# Mutating a nanobody against a Treponema winged helix protein

The starting design is a 122-residue nanobody (VHH) with no reliably predicted position on its target, a winged helix DNA-binding domain-containing protein from Treponema. All structures and binding outcomes here are computed rather than measured.

Target sequence, possibly one domain of the protein: MSIPDNTETSFDHRLIDEQLSSRLRLAVMSVLIGCEKIEFTLLREKVNATDGNLTAHCKKLENAGYLKVEKLFVNRKPLTLYSVTDEGRKAVKNYIKQLTSLIE

Starting nanobody: QVQLVESGGGMVQPGGSLRLSCAASGFDIFFYLISWVRRAPGKGPEWVSTIEWLGGITYYADSVKGRFTISRDNAKNTLYLQMNSLKPEDTALYYCARIAVQLRDGLAFAYWGQGTQVTVSS

The two are predicted to dock like this:
Amino acid sequence: MSIPDNTETSFDHRLIDEQLSSRLRLAVMSVLIGCEKIEFTLLREKVNATDGNLTAHCKKLENAGYLKVEKLFVNRKPLTLYSVTDEGRKAVKNYIKQLTSLIE
Amino acid sequence: QVQLVESGGGMVQPGGSLRLSCAASGFDIFFYLISWVRRAPGKGPEWVSTIEWLGGITYYADSVKGRFTISRDNAKNTLYLQMNSLKPEDTALYYCARIAVQLRDGLAFAYWGQGTQVTVSS
């Protein structure tokens, strides 16, 4: 049995979260972390995105298990709510810790 | 368990200053939007100010802009509201609150404390 020679790697890019390395996806998660649920149209405004772009990136975050989508009707009007999962909160926490370790 | 405990209220003359504190336990305030909300006698709740978790971006109701300053100390897990140039209409019970749901036409709060009374009178 041989031991890998690369035991002194100080930074491995594969440990950095690919989903959170997108500008828009990081912005979405940053807004979501601060609350339990947010309406789609308000989230779109806060991150300054188009409907299609936001929808596509939120789908990626949902597939990664970082956010949940709820589709409801309130007073016969459609309402789409986004919320962060526990996995998403942990991922952002870890991402921030990894980035700050680069400057210490 | 999530707790928010407000303090620092009192009686002050018009033009005076007060600093409110909100001690949080059971969660790390760094990762949450936390707001100051007030309830004046005979009125419903009025949003006052919010601080965002990441960049410290702050928002204020028009009625308090330029007079109130929201801040936080993450090491102490505490939110602050510095209130200057106080007016009689600022008299209210002040709460800090963690936002649960954000909608275009409203907010719902999941947690808040008992509040701290601010009274501005001559």
């Amino acid at each position: 049995m041989s031991i890998p020679d690369n035991t002194e790697t100080s930074f491995d890019h594969r440990l950095i979260d690919e989903q959170l390395s997108s500008r828009l996806r990081l912005a979405v998660m940053s807004v979501l972390i601060g609350c339990e649920k947010i309406e789609f149209t308000l989230l779109r405004e806060k991150v300054n995105a188009t409907d299609g772009n936001l929808t596509a990136h939120c789908k990626k975050l949902e597939n990664a298990g970082y956010l949940k989508v709820e589709k409801l009707f309130v007073n016969r009007k459609p309402l789409t709510l986004y919320s962060v999962t526990d996995e998403g909160r942990k991922a952002v926490k870890n991402y921030i810790k990894q980035l700050t370790s680069l400057i210490e | 368990q999530v707790q928010l405990v407000e303090s620092g209220g009192g009686m002050v003359q018009p033009g005076g200053s007060l600093r409110l504190s909100c001690a949080a336990s059971g969660f790390d305030i760094f990762f949450y939007l936390i707001s100051w909300v007030r309830r004046a006698p005979g009125k419903g709740p009025e949003w006052v100010s919010t601080i965002e978790w990441l960049g410290g971006i702050t928002y204020y109701a028009d009625s308090v802009k330029g007079r109130f300053t929201i801040s936080r100390d993450n090491a102490k897990n505490t939110l602050y509201l510095q209130m200057n140039s106080l007016k009689p209409e600022d008299t209210a019970l002040y709460y800090c609150a963690r936002i649960a749901v954000q909608l275009r036409d409203g907010l719902a709060f999941a947690y808040w404390g008992q509040g701290t009374q601010v009274t501005v009178s001559s």

Numbering runs sequentially along each chain, not by an antibody scheme. Each mutant is built on and compared with the parent, meaning the best design so far.

## 1. Tyr32Arg and Gln102Trp

Due to Tyr32Arg and Gln102Trp, the predicted interaction is greatly reinforced, and this mutant becomes the parent. The nanobody now has a defined pose. In CDR1, Arg32 forms a salt bridge with target Glu36, rests against Gly34 and Cys35, and hydrogen-bonds to the Gly34 backbone, despite the target's like-charged Arg89 nearby.

In CDR3, Trp102 lies against target Cys35, Ile38, Leu42 and Lys46, a largely nonpolar patch that should suit an indole ring. Its backbone pairs with those of target Lys37 and Glu39. Either mutation, or both, could drive the gain.

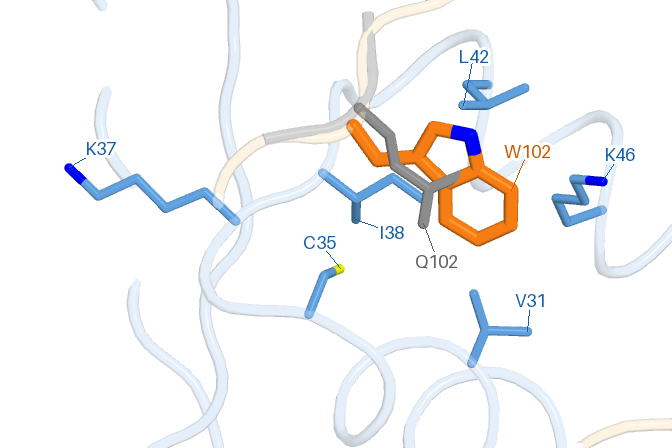
Gln102Trp, with the old side chain gray, the new one orange, and target residues including Cys35, Ile38, Leu42 and Lys46 blue. The close-ups each come from a single predicted structure, whose polar contacts are dashed; the text goes by what most predictions agree on, which may be fewer bonds.

## 2. Arg32Gly and Ile99Thr

With Arg32Gly and Ile99Thr, the nanobody is expected to bind less avidly, so the parent stays. Gly32 only grazes target Gly34, and target Glu36 loses its salt bridges to both binder Arg32 and Arg98. CDR3 position 99 hardly meets the target either way, so lost charge pairing is the likelier cause.

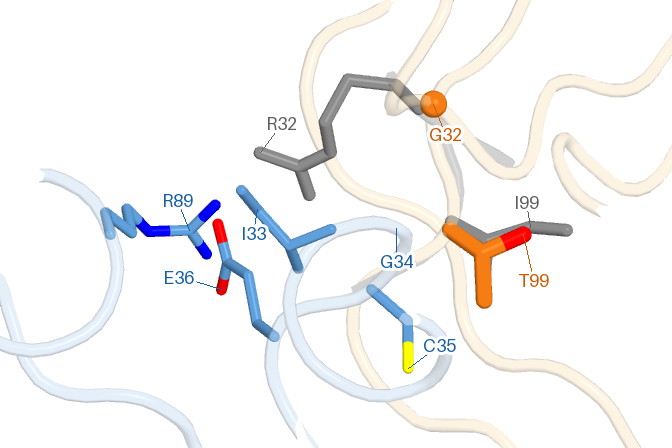
Arg32Gly and Ile99Thr beside target Gly34, Cys35, Glu36 and Arg89.

## 3. Phe31Leu and Arg104Tyr

Engineered into the parent, Phe31Leu and Arg104Tyr loosen predicted binding sharply. In CDR1, Phe31 covers target Ile33, Lys93 and Ile96, whereas leucine reaches only Lys93. In CDR3, Arg104 hydrogen-bonds to target Thr41 and forms a salt bridge with Glu45. Tyrosine still fits against this helix and hydrogen-bonds to Glu45, but cannot complement its charge.

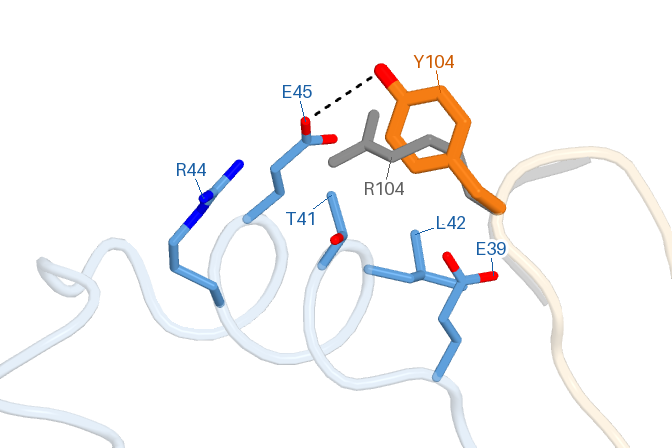
Arg104Tyr with target Glu39, Thr41, Leu42 and Glu45.

## 4. Arg32Ala and Leu54Phe

The Arg32Ala and Leu54Phe mutant is one to drop, with far worse predicted binding. As with glycine, alanine at 32 costs both salt bridges to target Glu36. In CDR2, Leu54 sits against target Ser30 and Val31, while the bulkier phenylalanine only brushes Ser30.

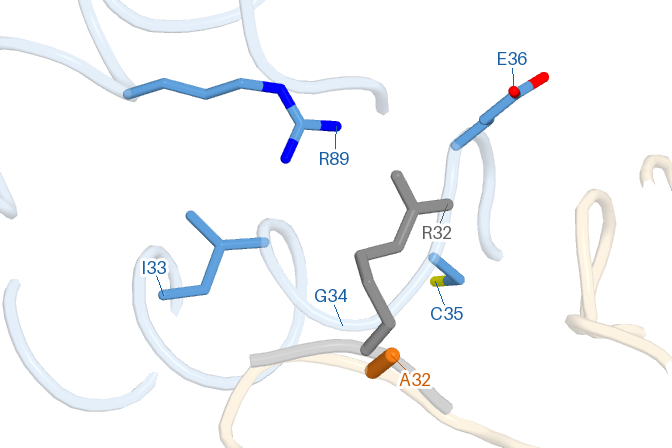
Arg32Ala near target Gly34, Cys35, Glu36 and Arg89.

## 5. Glu52Tyr and Ala100Tyr

Given Glu52Tyr and Ala100Tyr, expected binding is greatly diminished, and no dependable pose remains. In the parent, CDR2's Glu52 forms a salt bridge with target Lys46, and CDR3's Ala100 pairs backbone to backbone with target Glu36 and Lys37. Tyrosine removes the charge at the first site and may crowd the second.

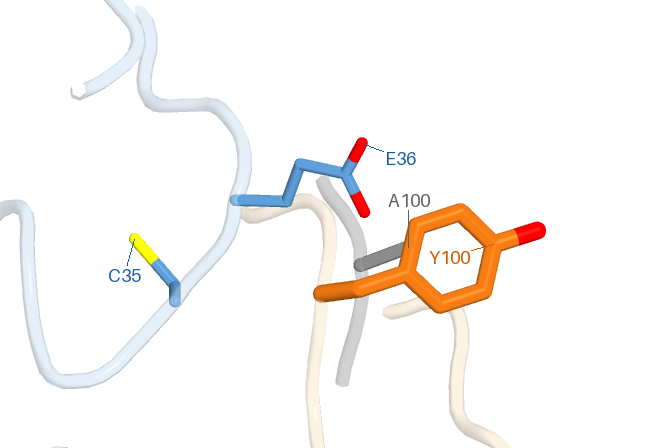
Ala100Tyr with target Cys35 and Glu36.

## 6. Leu33Val and Leu54Gly

Against the parent, Leu33Val and Leu54Gly are predicted to make a poorer binder. Val33 in CDR1 keeps the backbone hydrogen bond to target Gly34 and adds packing there, but neighbouring Arg32 loses its hold on target Gly34 and Cys35. Gly54 has no side chain to cover target Ser30 and Val31. Both losses may contribute.

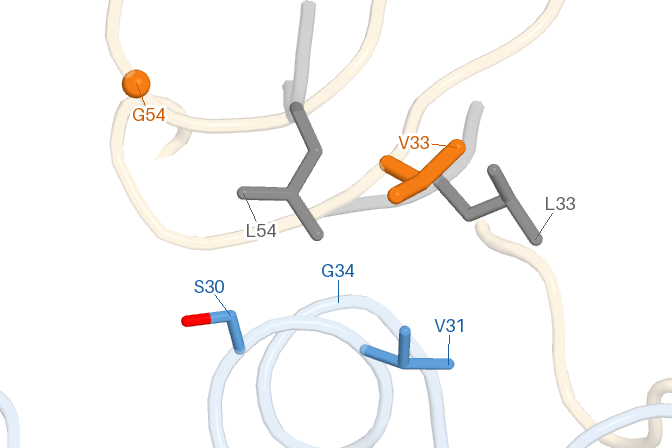
Leu33Val and Leu54Gly with target Ser30, Val31 and Gly34.

## 7. Ile99Thr and Trp102Gln

Due to Ile99Thr and Trp102Gln, the modelled interaction is severely undermined, and the pose becomes uncertain. Ile99 only skims target Gly34 to Glu36, so suspicion falls mainly on removing the indole from the patch around target Ile38 and Leu42.

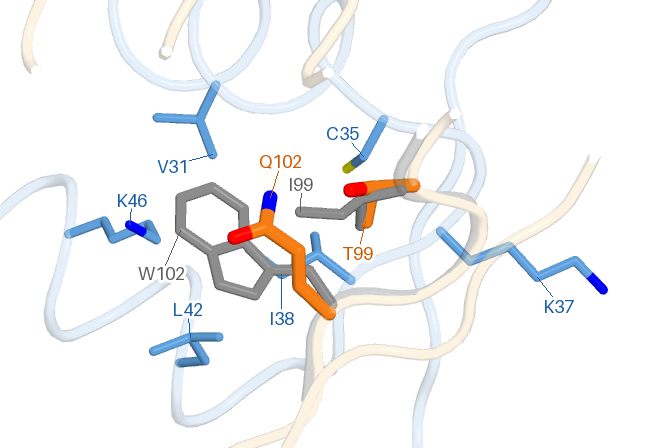
Trp102Gln and Ile99Thr with target Cys35, Ile38, Leu42 and Lys46.

## 8. Tyr59Trp and Leu103Asp

With Tyr59Trp and Leu103Asp, the nanobody is predicted to bind far less avidly, without a settled pose. Tryptophan lacks the hydroxyl of CDR2's Tyr59, a hydrogen-bond partner of target Lys46. Leu103 in CDR3 lightly touches target Glu39, Leu42 and Leu81, and an acid and two leucines are plausibly poor company for aspartate.

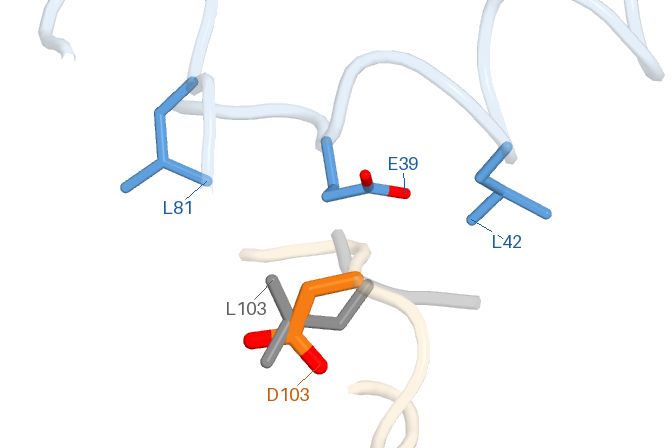
Leu103Asp near target Glu39, Leu42 and Leu81.

## 9. Arg32Lys and Arg104His

Introduced into the parent, Arg32Lys and Arg104His greatly loosen predicted binding and leave the pose unresolved. Lysine keeps the charge that suits target Glu36, but lacks arginine's flat, multiply hydrogen-bonding head. Histidine is shorter and mostly neutral, so it probably cannot replace the salt bridge to target Glu45.

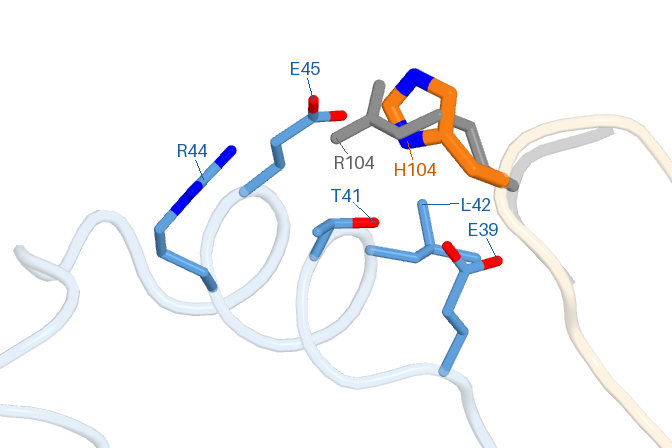
Arg104His with target Glu39, Thr41, Arg44 and Glu45.

## 10. Ile99Val and Ala100Gly

The Ile99Val and Ala100Gly mutant is a keeper: it is predicted to bind better and becomes the parent. Val99 skims the target just as isoleucine does. Gly100 retains the backbone hydrogen bonds to target Glu36 and Lys37 while giving up alanine's packing on Glu36. These contacts don't explain the gain, though smaller residues might let the loop settle more easily.

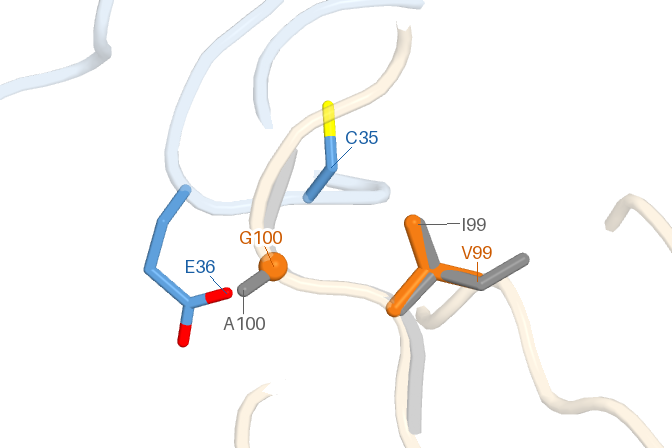
Ala100Gly and Ile99Val beside target Cys35 and Glu36.

## 11. Ile29Phe and Val101Ile

Given Ile29Phe and Val101Ile, expected binding is essentially unaltered, and neither is carried forward. CDR1 position 29 makes no lasting target contact with either side chain, and Ile101 in CDR3 leans on target Lys37 as valine does. Binder Asp28 gains a salt bridge to target Lys93, without evident net benefit.

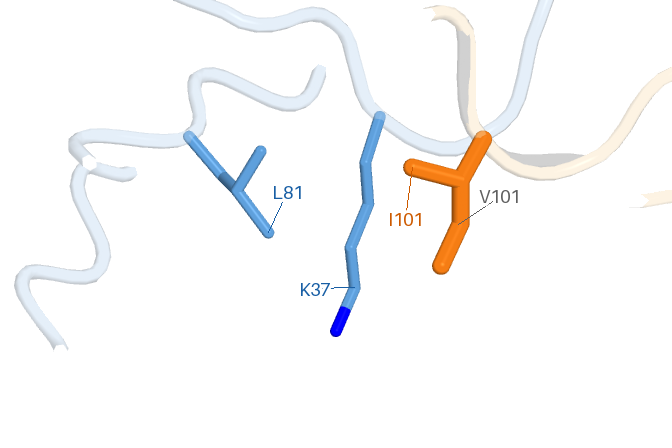
Val101Ile with target Lys37 and Leu81.

## 12. Glu52Asp and Val101Trp

Compared with the parent, Glu52Asp and Val101Trp are predicted to give a much poorer binder. Trp101 extends beyond target Lys37 to Val74 and Leu81, but target Lys46 loses both its salt bridge to binder position 52 and its hydrogen bond to binder Tyr59. Aspartate, one methylene shorter than glutamate, seems to lack the reach.

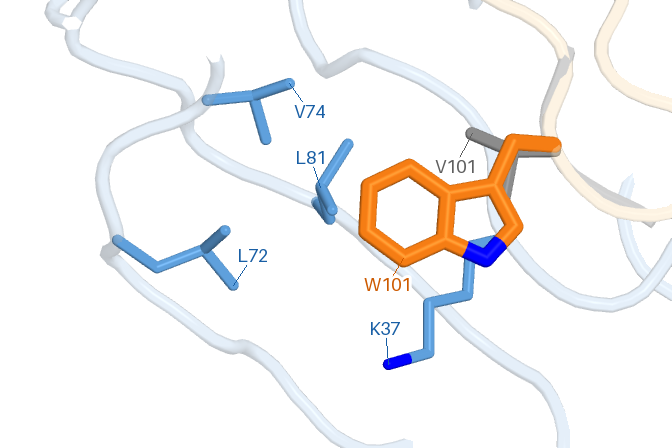
Val101Trp with target Lys37, Leu72, Val74 and Leu81.

## 13. Trp53Leu and Gly100Gln

Due to Trp53Leu and Gly100Gln, the computed interaction is badly undermined. Trp53 in CDR2 spans target Ser30, Ile33 and Ile96 and hydrogen-bonds to the Ser30 backbone, while leucine keeps only the Ile33 contact. Gln100 preserves the backbone pairing and adds packing on target Glu36, so the missing indole is the more obvious suspect.

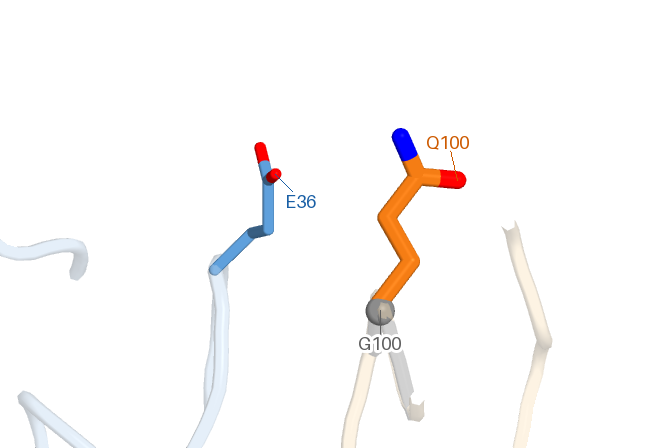
Gly100Gln beside target Glu36.

## 14. Phe31Arg and Glu52Arg

With Phe31Arg and Glu52Arg, the nanobody is expected to bind much less avidly. Arg31 gives up the ring's packing on target Ile33 and Lys93, and Arg52 presents a like charge to target Lys46 in place of a salt bridge. The disruption spreads, with binder Trp53 leaving target Ile96 and binder Leu54 leaving target Ser30 and Val31.

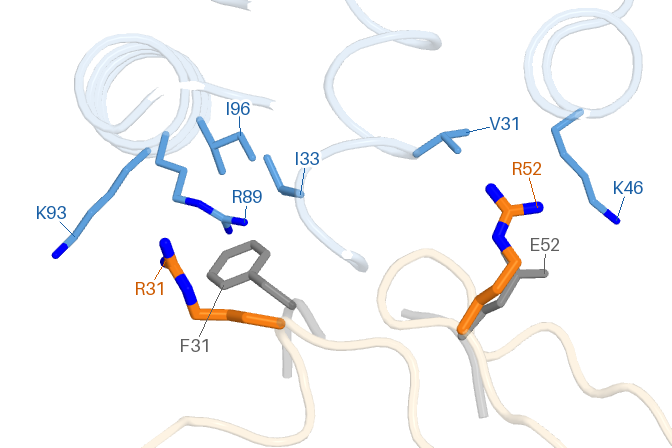
Phe31Arg and Glu52Arg with target Ile33, Lys46, Arg89 and Lys93.

## 15. Phe31Glu and Glu52Asp

Built into the parent, Phe31Glu and Glu52Asp loosen modelled binding drastically. Glu31 gains a salt bridge with target Lys93 but sacrifices the aromatic packing, and Asp52 again fails to engage target Lys46. The new charge pair apparently cannot cover those losses.

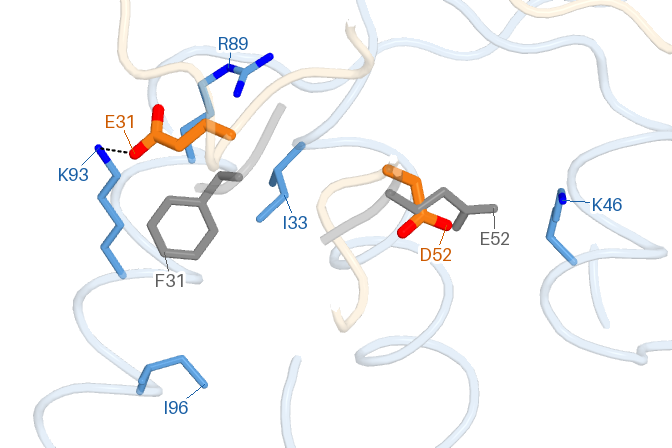
Phe31Glu and Glu52Asp with target Ile33, Lys46, Lys93 and Ile96.

## 16. Val99Ile and Trp102Gln

The Val99Ile and Trp102Gln mutant is a discard, predicted to bind far worse. Position 99 remains marginal. Gln102 keeps its backbone pairing and touches target Cys35 and Ile38, but no longer Leu42 or Lys46. Binder Glu52 also loses its salt bridge and Leu54 its packing, which suggests that the tryptophan helps seat CDR2.

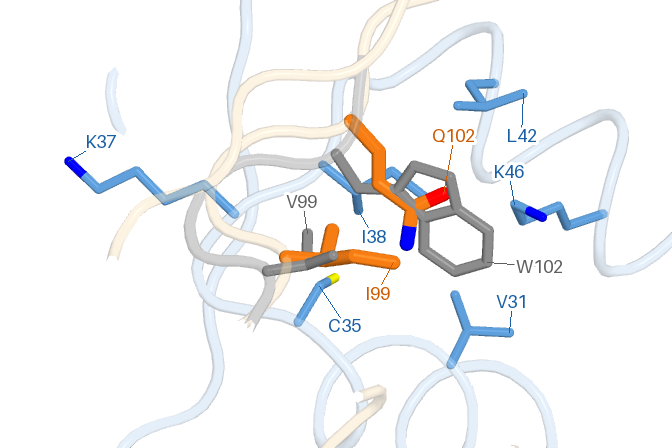
Trp102Gln and Val99Ile with target Cys35, Ile38, Leu42 and Lys46.

## 17. Gly100Ala and Trp102Tyr

Given Gly100Ala and Trp102Tyr, expected binding is diminished. Tyr102 covers target Ile38, Leu42 and Lys46 and hydrogen-bonds to the lysine, but misses Cys35. Ala100 regains its packing on target Glu36, while binder Asp105 comes near the like-charged target Glu39. The setback is milder than in either Trp102Gln mutant, so another aromatic ring may be a partial substitute.

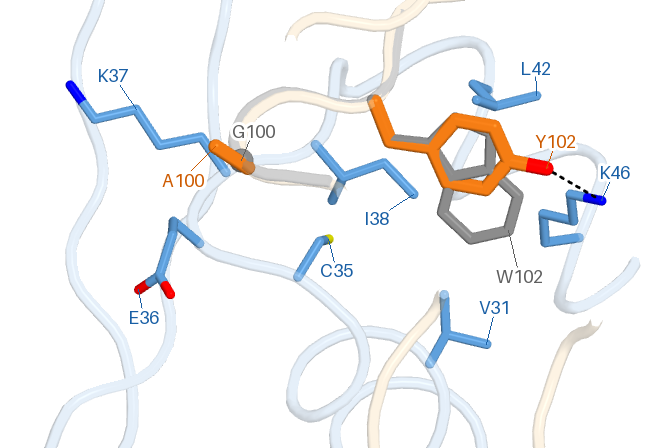
Trp102Tyr and Gly100Ala with target Cys35, Glu36, Ile38, Leu42 and Lys46.

## 18. Arg98Lys and Val101Leu

Against the parent, Arg98Lys and Val101Leu are predicted to leave a poorer binder. Lys98 in CDR3 keeps the charge yet loses the salt bridge to target Glu36, perhaps through shorter reach. Leu101 holds target Lys37 and adds Leu81, while binder Trp53 slips off target Ile96.

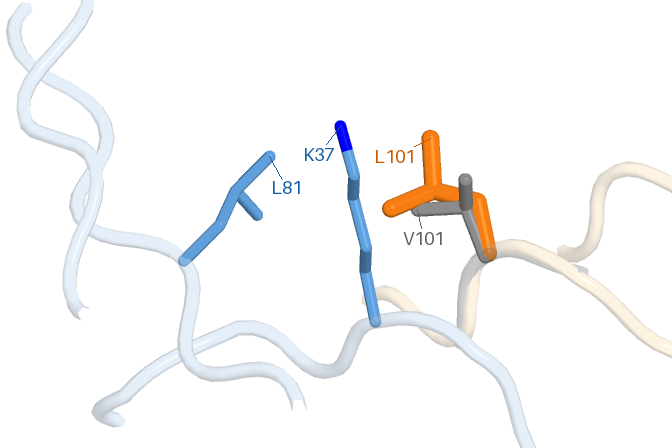
Val101Leu with target Lys37 and Leu81.

## 19. Phe31Asn and Arg104Thr

Due to Phe31Asn and Arg104Thr, the predicted interaction is strongly undermined. Asn31 touches target Ile33 but not Lys93. Thr104 hydrogen-bonds to target Glu39 but loses arginine's links to Thr41 and Glu45. Binder Trp53 also leaves target Ile33 and Ile96, so the cost is probably spread over several loops.

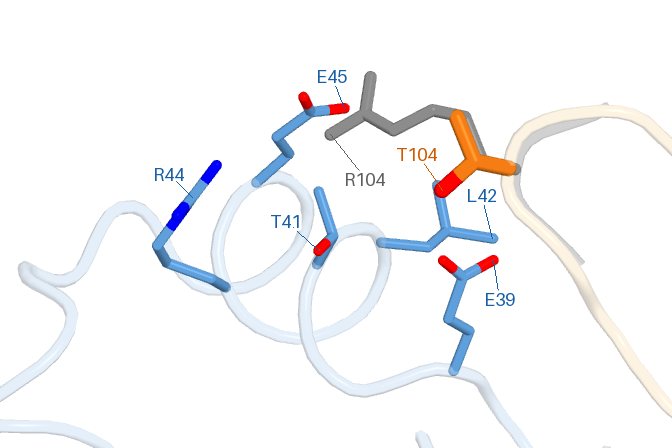
Arg104Thr with target Glu39, Thr41, Arg44 and Glu45.

## The final design and what the target wants

The best design is mutant 10, which carries Tyr32Arg, Ile99Val, Ala100Gly and Gln102Trp. Its interface is confidently modelled, and its predicted binding is far better than that of the starting design.

Final nanobody: QVQLVESGGGMVQPGGSLRLSCAASGFDIFFRLISWVRRAPGKGPEWVSTIEWLGGITYYADSVKGRFTISRDNAKNTLYLQMNSLKPEDTALYYCARVGVWLRDGLAFAYWGQGTQVTVSS

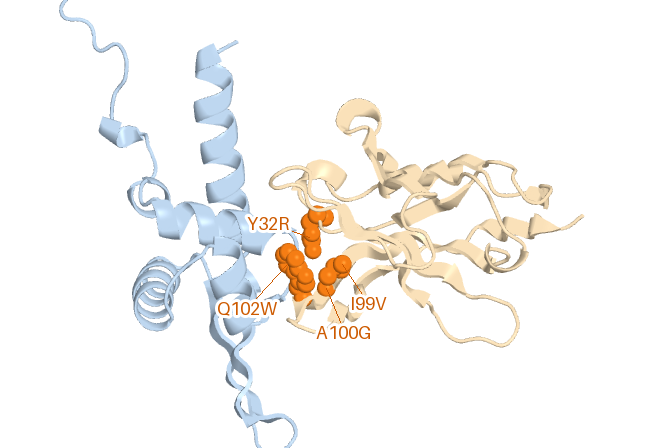
The final complex, with the target pale blue, the binder pale orange, and side chains that differ from the start as orange spheres.

Because the mutations come in pairs, preferences at single positions are inferences. In CDR3, the predictions favor backbone pairing with target Glu36, Lys37 and Glu39, with Trp102 covering the patch around target Ile38 and Leu42 and the compact Val99 and Gly100 just before it. They also favor broad nonpolar side chains in the other loops: Phe31 on target Ile33 and Lys93, Trp53 on target Ser30, Ile33 and Ile96, and Leu54 on target Ser30 and Val31.

Around that packing, they favor long, complementary polar side chains: Arg32 and Arg98 for target Glu36, Arg104 for target Thr41 and Glu45, and Glu52 with Tyr59 for target Lys46.

The predictions argue against shrinking the aromatics, removing or reversing those charges, or assuming that lysine can replace arginine and aspartate can replace glutamate. Isoleucine appears tolerated at binder position 101, but no mutant with extra bulk there improves predicted binding.